# Substitutions in a minibinder against a cellobiose-specific IIA component

The starting design was a helical, 90-residue minibinder that laid helices 1 and 3 against its target, the cellobiose-specific IIA component of a Clostridiaceae PTS system.

Target sequence: MEGIELVCFEMIAANGSARSYFMEAIEAAKEGNFEEAEKLMEEGEKMLAEGHHAHGGLLTQEASGDKVKVDLLLVHAEDQMMAAETFRIMAKEIIDIHKKLS

Starting binder: NLSPAEAEAASIRGMTILSISYDALQEKVFANPGMTKAQAKQYLRNEYDAIVAAGMGSELLEELFEAALEIIEEFVEMKQEVRARRAGLR

Backbone model:
Amino acid sequence: MEGIELVCFEMIAANGSARSYFMEAIEAAKEGNFEEAEKLMEEGEKMLAEGHHAHGGLLTQEASGDKVKVDLLLVHAEDQMMAAETFRIMAKEIIDIHKKLS
Amino acid sequence: NLSPAEAEAASIRGMTILSISYDALQEKVFANPGMTKAQAKQYLRNEYDAIVAAGMGSELLEELFEAALEIIEEFVEMKQEVRARRAGLR
């Protein structure tokens, strides 16, 4: 599989994995395991970087003059990327809150 | 008898639905630590078959489905590894 559809699915898969790591980090923080929570945040950020790299392929294609067609699959991939970024930010805040409560 | 534009639209709808089903499956794997690779793949198979039965099948959808099967296996393995690591910390 080549082209935009593969890139979109790569974004969806990587950003979904990032979200899962961030949710696991929150669970670890709830248990007081802050070192593990930080490690899970780092693992999630690596997956988020992979999603951003795949997205960069679309930006490069657009810049070369080969316009990217907007469809529902692309919109879904972009939504999942934004959701994963939001989870990263919120997970950090939740971990900080639990550190203060401990 | 679909026009080229109608066939393209149906293919995009099918791939979009499959991607949403994949996201839902990741949530199920997260919520149910005991879900096996076989169960996860069967879930995707069922979703794929329904999409095809609804007339949204395409060669591109099939390629996406095969990729999704491989990637969900990796996701299940990753979740099992993380859960085992966390269990060792308790």
């Amino acid at each position: 599989m080549e082209g935009i559809e593969l890139v979109c699915f790569e974004m969806i898969a990587a950003n979904g994995s990032a979200r899962s790591y961030f949710m696991e980090a929150i669970e670890a923080a709830k248990e007081g395991n802050f070192e593990e929570a930080e490690k899970l945040m780092e693992e999630g950020e690596k997956m988020l970087a992979e999603g951003h790299h795949a997205h960069g392929g679309l930006l490069t294609q657009e810049a070369s003059g080969d316009k990217v067609k907007v469809d529902l699959l692309l919109v879904h991939a972009e939504d999942q990327m934004m959701a994963a970024e939001t989870f990263r930010i919120m997970a950090k805040e939740i971990i900080d809150i639990h550190k203060k409560l401990s | 008898n679909l026009s080229p534009a109608e066939a393209e639209a149906a293919s995009i709808r099918g791939m979009t639905i499959l991607s949403i089903s994949y996201d839902a499956l990741q949530e199920k794997v997260f919520a149910n630590p005991g879900m096996t690779k076989a169960q996860a793949k069967q879930y995707l198979r069922n979703e794929y078959d329904a999409i095809v039965a609804a007339g949204m099948g395409s060669e591109l959808l099939e390629e996406l489905f095969e990729a999704a099967l491989e990637i969900i296996e990796e996701f299940v393995e990753m979740k099992q590894e993380v859960r085992a690591r966390r269990a060792g910390l308790r």

Binder helix 1 ran from target E5 and L72, past H76, to R19 and M23. Helix 3 crossed target M1, F9 and Y21 and ended at an acidic patch around E24, E31 and E36. All structures and binding effects here were computed, and none was measured experimentally.

Each step altered the parent, meaning the best binder up to that point.

## Step 1: A24N and E27Q

Binder A24 had no stable contact, while E27 formed a salt bridge with target R19. Predicted binding stayed about level, and the parent was kept. N24 made no lasting contact, Q27 only grazed R19, and binder T16 left target L72. The bridge appeared dispensable.

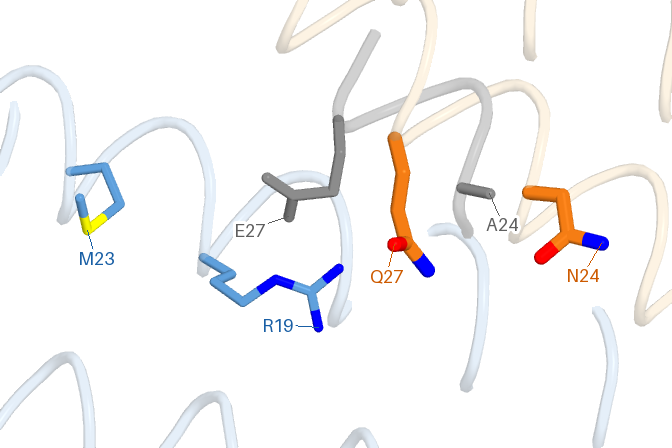
E27Q and A24N near target R19 and M23, with old side chains gray, new ones orange and target residues blue. Throughout, dashed lines are the polar contacts of just the one model drawn; the description keeps to bonds found in a majority of the models.

## Step 2: S19R and I20M

Binder S19 lightly brushed target I12, L73 and H76, and binder I20 rested on H76. The pair was a predicted loss, with no reliable placement on the target. Arginine may have been too large for the serine's space, although I20M was not tested separately.

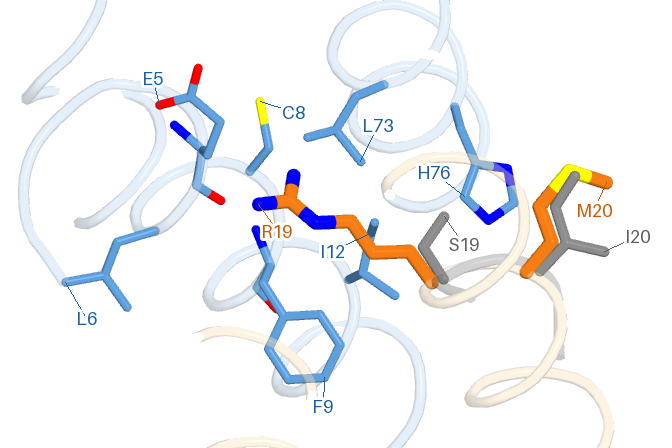
S19R and I20M overlaid on the parent's pose, near target I12, L73 and H76.

## Step 3: F30D and L60D

Binder F30 lay against target M23 and E24, and binder L60 against target M1. Computed binding rose sharply, and this variant became the parent.

D30 hydrogen-bonded to target S20, while D60 had no regular partner. Binder E63 gained a hydrogen bond to the target M1 backbone. Aspartate plausibly suited the polar surface by target S20 and R19 better than a ring did, but the gain belonged to the pair.

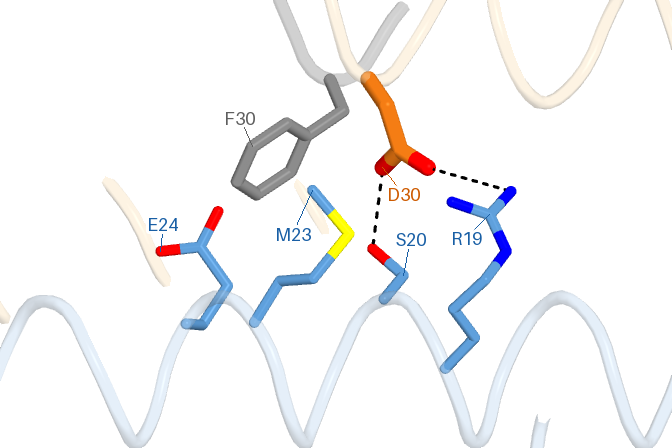
F30D among target R19, S20, M23 and E24.

## Step 4: I12K

Binder I12, on helix 1, only skimmed target E5 and D71. Lysine proved far inferior by the score. No dependable complex emerged despite the nearby acids, and the parent's faint contacts did not explain why.

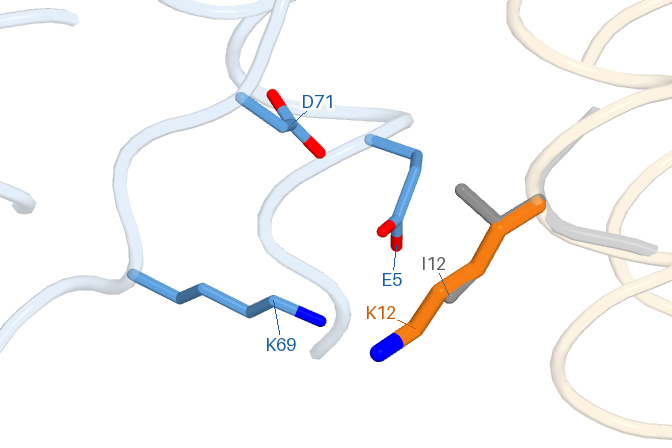
I12K overlaid on the parent's pose, near target E5, K69 and D71.

## Step 5: D23H and E63Y

Binder D23 touched target I12 and hydrogen-bonded to H76, while binder E63 held target M1 through packing and a backbone hydrogen bond. A large predicted loss followed, leaving the binding position uncertain. Either new ring could have disrupted a hydrogen bond or crowded the interface.

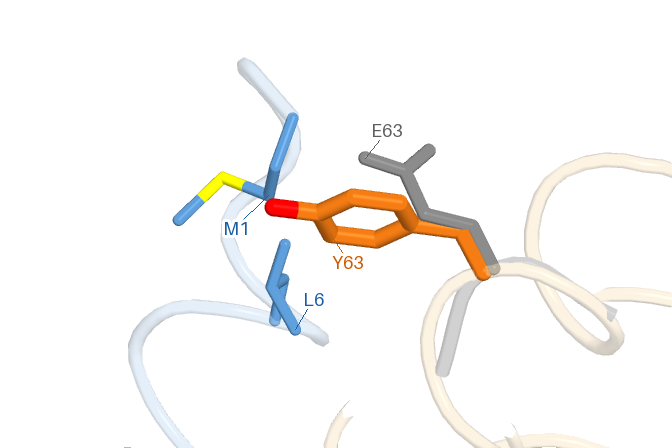
E63Y overlaid on the parent's pose, beside target M1 and L6.

## Step 6: I71L and R85P

Binder I71 leaned on target F9, and binder R85 formed a salt bridge with target E36 while lying against the like-charged K39. These substitutions were expected to hurt badly, and the variant could not be placed reliably. Proline, which lacks a backbone NH, may have distorted helix 3, though I71L could also have contributed.

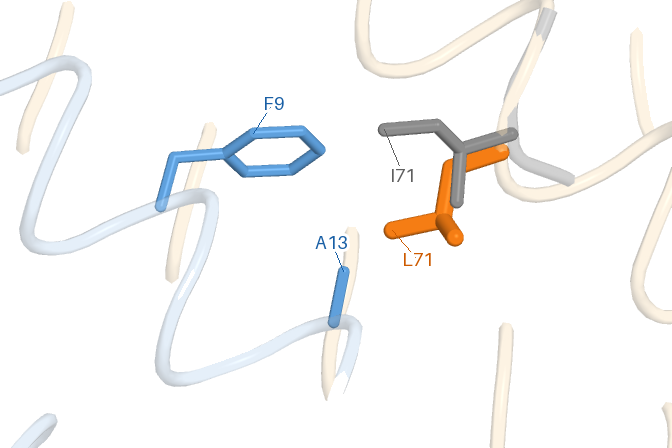
I71L overlaid on the parent's pose, beside target F9 and A13.

## Step 7: M15H

Binder M15 sat against target E5. With histidine there, computed binding went down. H15 still reached E5, but packing was lost between binder E63 and target M1, and between binder R85 and target K39. A more hydrophobic side chain probably suited this site better.

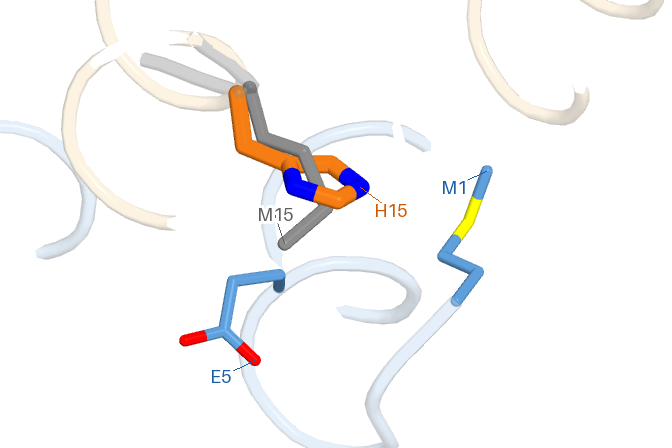
M15H beside target M1 and E5.

## Step 8: D30L and R85H

Binder D30 hydrogen-bonded to target S20, and binder R85 paired with target E36. The variant was far inferior by the score and had no trustworthy bound arrangement. Leucine's side chain cannot hydrogen-bond, and histidine is shorter than arginine and mostly neutral, so both polar links may have failed.

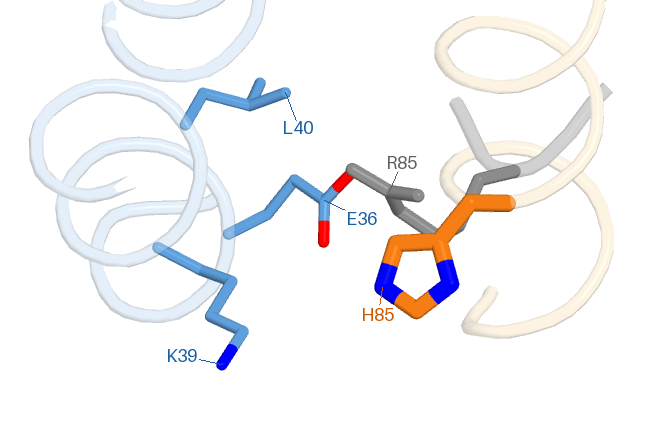
R85H near target E36, K39 and L40.

## Step 9: D23L and R85E

Binder D23 contacted target I12 and H76, and binder R85 lay across target E36 and K39. Computed binding fell steeply, with no clear placement. Leucine would forfeit the H76 hydrogen bond and glutamate might repel E36, but the two effects were not separated.

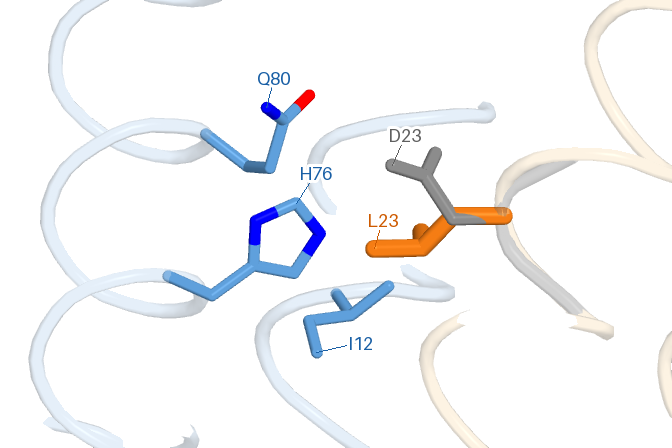
D23L overlaid on the parent's pose, near target I12, H76 and Q80.

## Step 10: D30Y

Binder D30 had target S20 as its hydrogen-bond partner. This single substitution brought a large predicted loss. Y30 gave up that bond and settled on target M23 and E24, as the original phenylalanine had. Position 30 therefore seemed to prefer a small acidic group to aromatic packing.

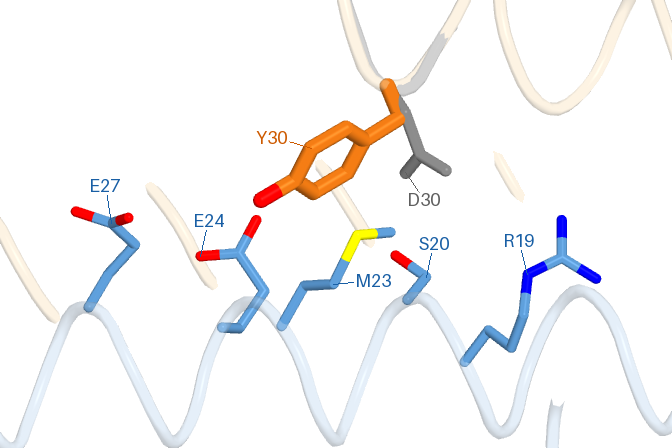
D30Y among target R19, S20, M23 and E24.

## Step 11: L64G and R86Y

Binder L64 covered part of target F9, and binder R86 formed salt bridges with target E24 and E31. By the score, the variant was greatly inferior, and its position was unresolved. Glycine probably cost packing and helix stability, while tyrosine removed a charge facing the acidic patch.

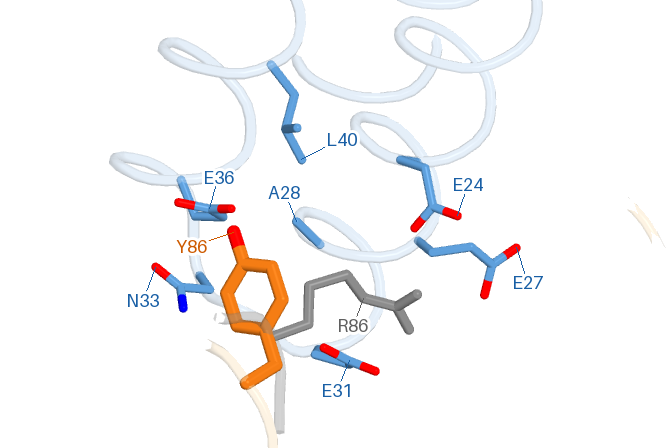
R86Y overlaid on the parent's pose, near target E24, E27, E31 and E36.

## Step 12: L64K and R85Y

In the parent, L64 met target F9 and R85 bridged to target E36. The predicted loss was again large, and no convincing complex formed. Placing a charge by F9, removing one by E36, or both could have been responsible.

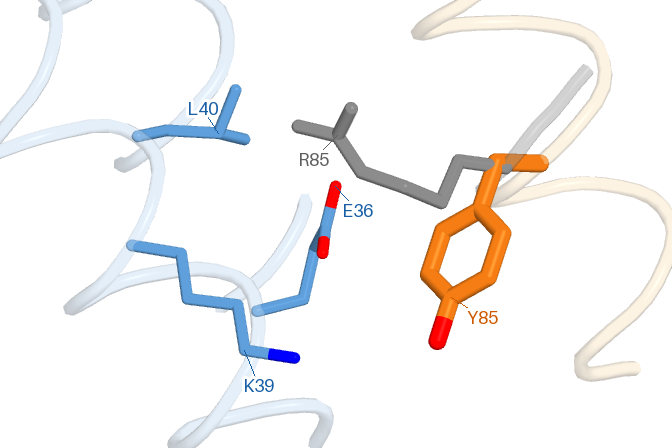
R85Y near target E36, K39 and L40.

## Step 13: D23S

Binder D23 rested on target I12 and hydrogen-bonded to H76. Serine was superior by the score and was carried forward.

S23 kept the hydrogen bond and also packed against H76. Binder T16 regained target L72, and binder R90 reached target E31. A smaller polar residue may have let helix 1 seat better, consistent with the losses in the pairs containing histidine or leucine here.

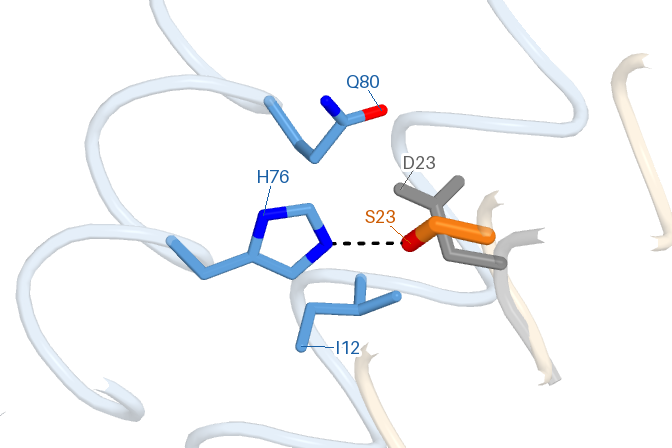
D23S beside target I12, H76 and Q80.

## Step 14: I12K and A68L

Binder I12 now lay against target E5, and binder A68 against target F9. Together, the substitutions were expected to hurt. K12 formed a salt bridge with E5 and L68 still touched F9, but binder M15 lost target E5 and binder Y22 lost target F9 and A13. The new bridge apparently did not repay that packing.

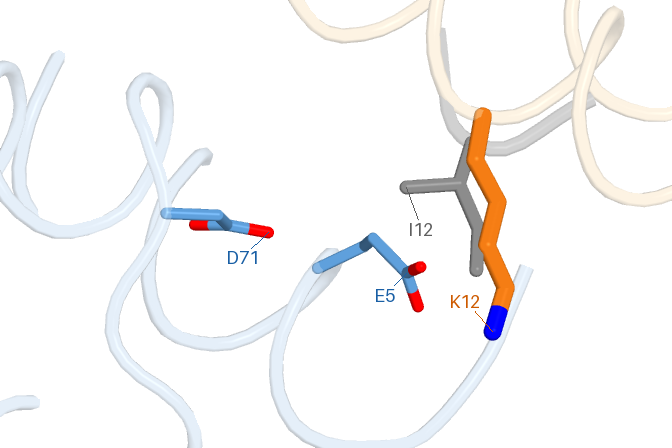
I12K beside target E5 and D71.

## Step 15: M15W and Y22F

Binder M15 touched target M1 and E5, and binder Y22 touched target F9 and A13. Computed binding hardly moved, so the parent stayed. Both replacements kept those partners, and W15 added a hydrogen bond to the E5 backbone. Binder E63 and L64 lost their packing with target M1, perhaps offsetting it.

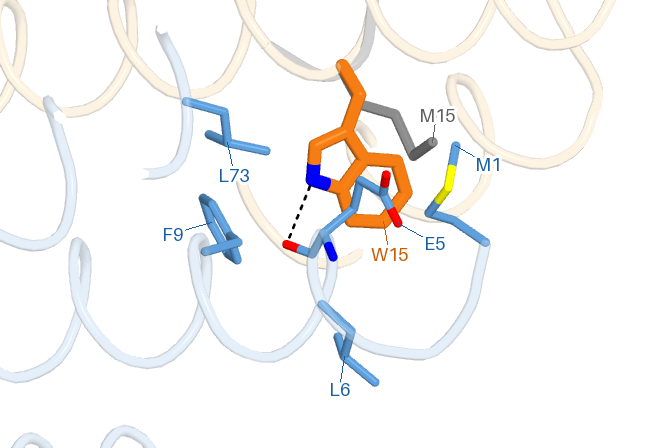
M15W near target M1, E5, F9 and L73.

## Step 16: Y22F and I71K

Binder Y22 and I71 met target F9 from different helices, with Y22 also on target A13. The result was a predicted gain, and both substitutions entered the parent.

F22 and K71 each contacted F9 and A13. Lysine's long hydrocarbon stem may have covered this patch while its charge stayed in water. Neither substitution was tested alone, so the credit could not be divided.

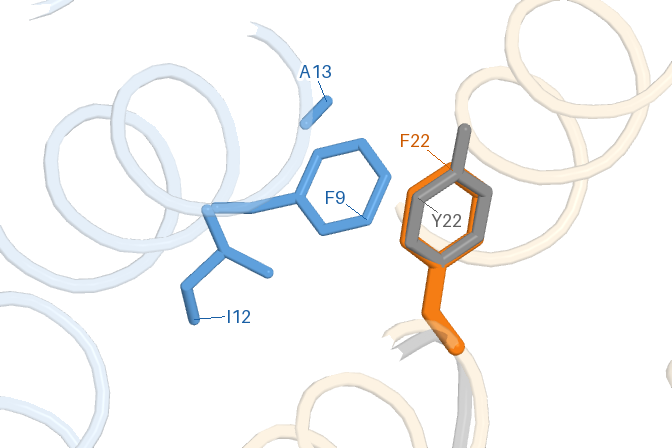
Y22F beside target F9, I12 and A13.

## Step 17: F75H

Binder F75 lay over target S17 and S20. Histidine was roughly equivalent by the score and was not adopted. H75 hydrogen-bonded to S17, and binder Q26 to the target A13 backbone, so polar contacts seemed to balance the lost packing.

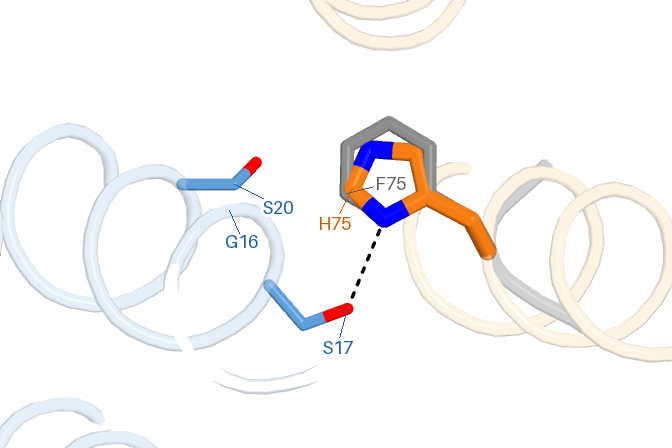
F75H beside target G16, S17 and S20.

## Step 18: R86L

Binder R86 bridged to target E24 and E31 and touched E27. The prediction was essentially unchanged, and arginine was retained. L86 instead nestled against target A28 and E36, suggesting that packing could substitute for these salt bridges.

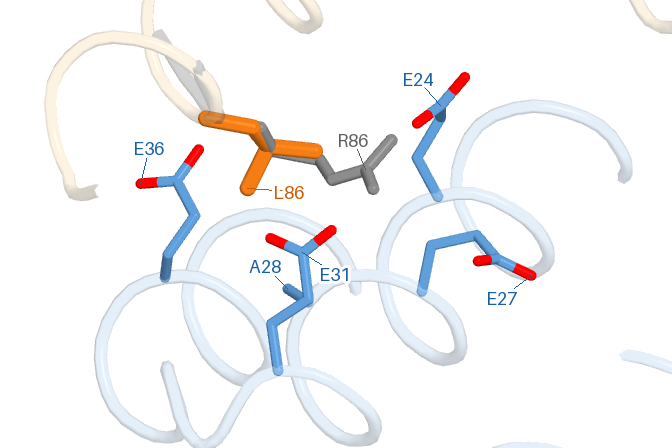
R86L among target E24, A28, E31 and E36.

## Step 19: T16L and M78V

Binder T16 contacted target L72 and L73, and binder M78 contacted target Y21. Computed binding declined. Both replacements kept their partners, but binder I20 lost target L72. The larger leucine may have displaced it, or valine may have suited helix 3 poorly; the contacts did not settle the cause.

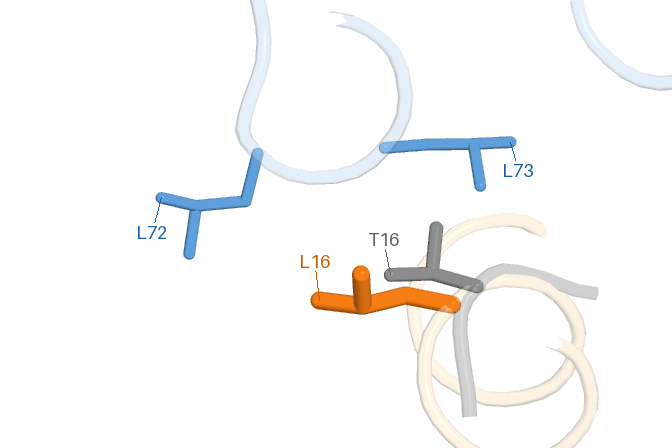
T16L beside target L72 and L73.

## The best design

The design from step 16 was best overall and far superior to the start by the score. It carried Y22F, D23S, F30D, L60D and I71K, and its interface was predicted with confidence.

Final binder: NLSPAEAEAASIRGMTILSISFSALQEKVDANPGMTKAQAKQYLRNEYDAIVAAGMGSEDLEELFEAALEKIEEFVEMKQEVRARRAGLR

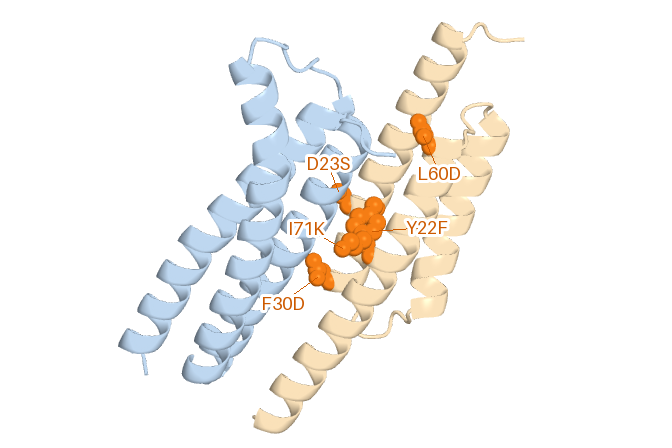
The final complex, with the target pale blue, the binder pale orange and side chains that differ from the start as orange spheres.

## What this target wants from a binder

On binder helix 1, the predictions favored small polar residues at two sites: serine at 23, hydrogen-bonded to target H76, and aspartate at 30, which in the final model engaged both target S20 and R19. Position 15 appeared to prefer a hydrophobic side chain.

Target F9 was covered by binder F22, L64, A68 and K71, suggesting a need for nonpolar surface there. The end of helix 3 offered K79, R83, R85 and R86 to the target's acidic patch. Every variant replacing R85 was a large predicted loss, though each included a second substitution. Binder positions 75 and 86 tolerated histidine and leucine, respectively.

The predictions argued against tyrosine at 30, lysine at 12 and histidine at 15. On evidence from pairs only, they also disfavored bulky residues at 19 or 23 and glycine or lysine at 64.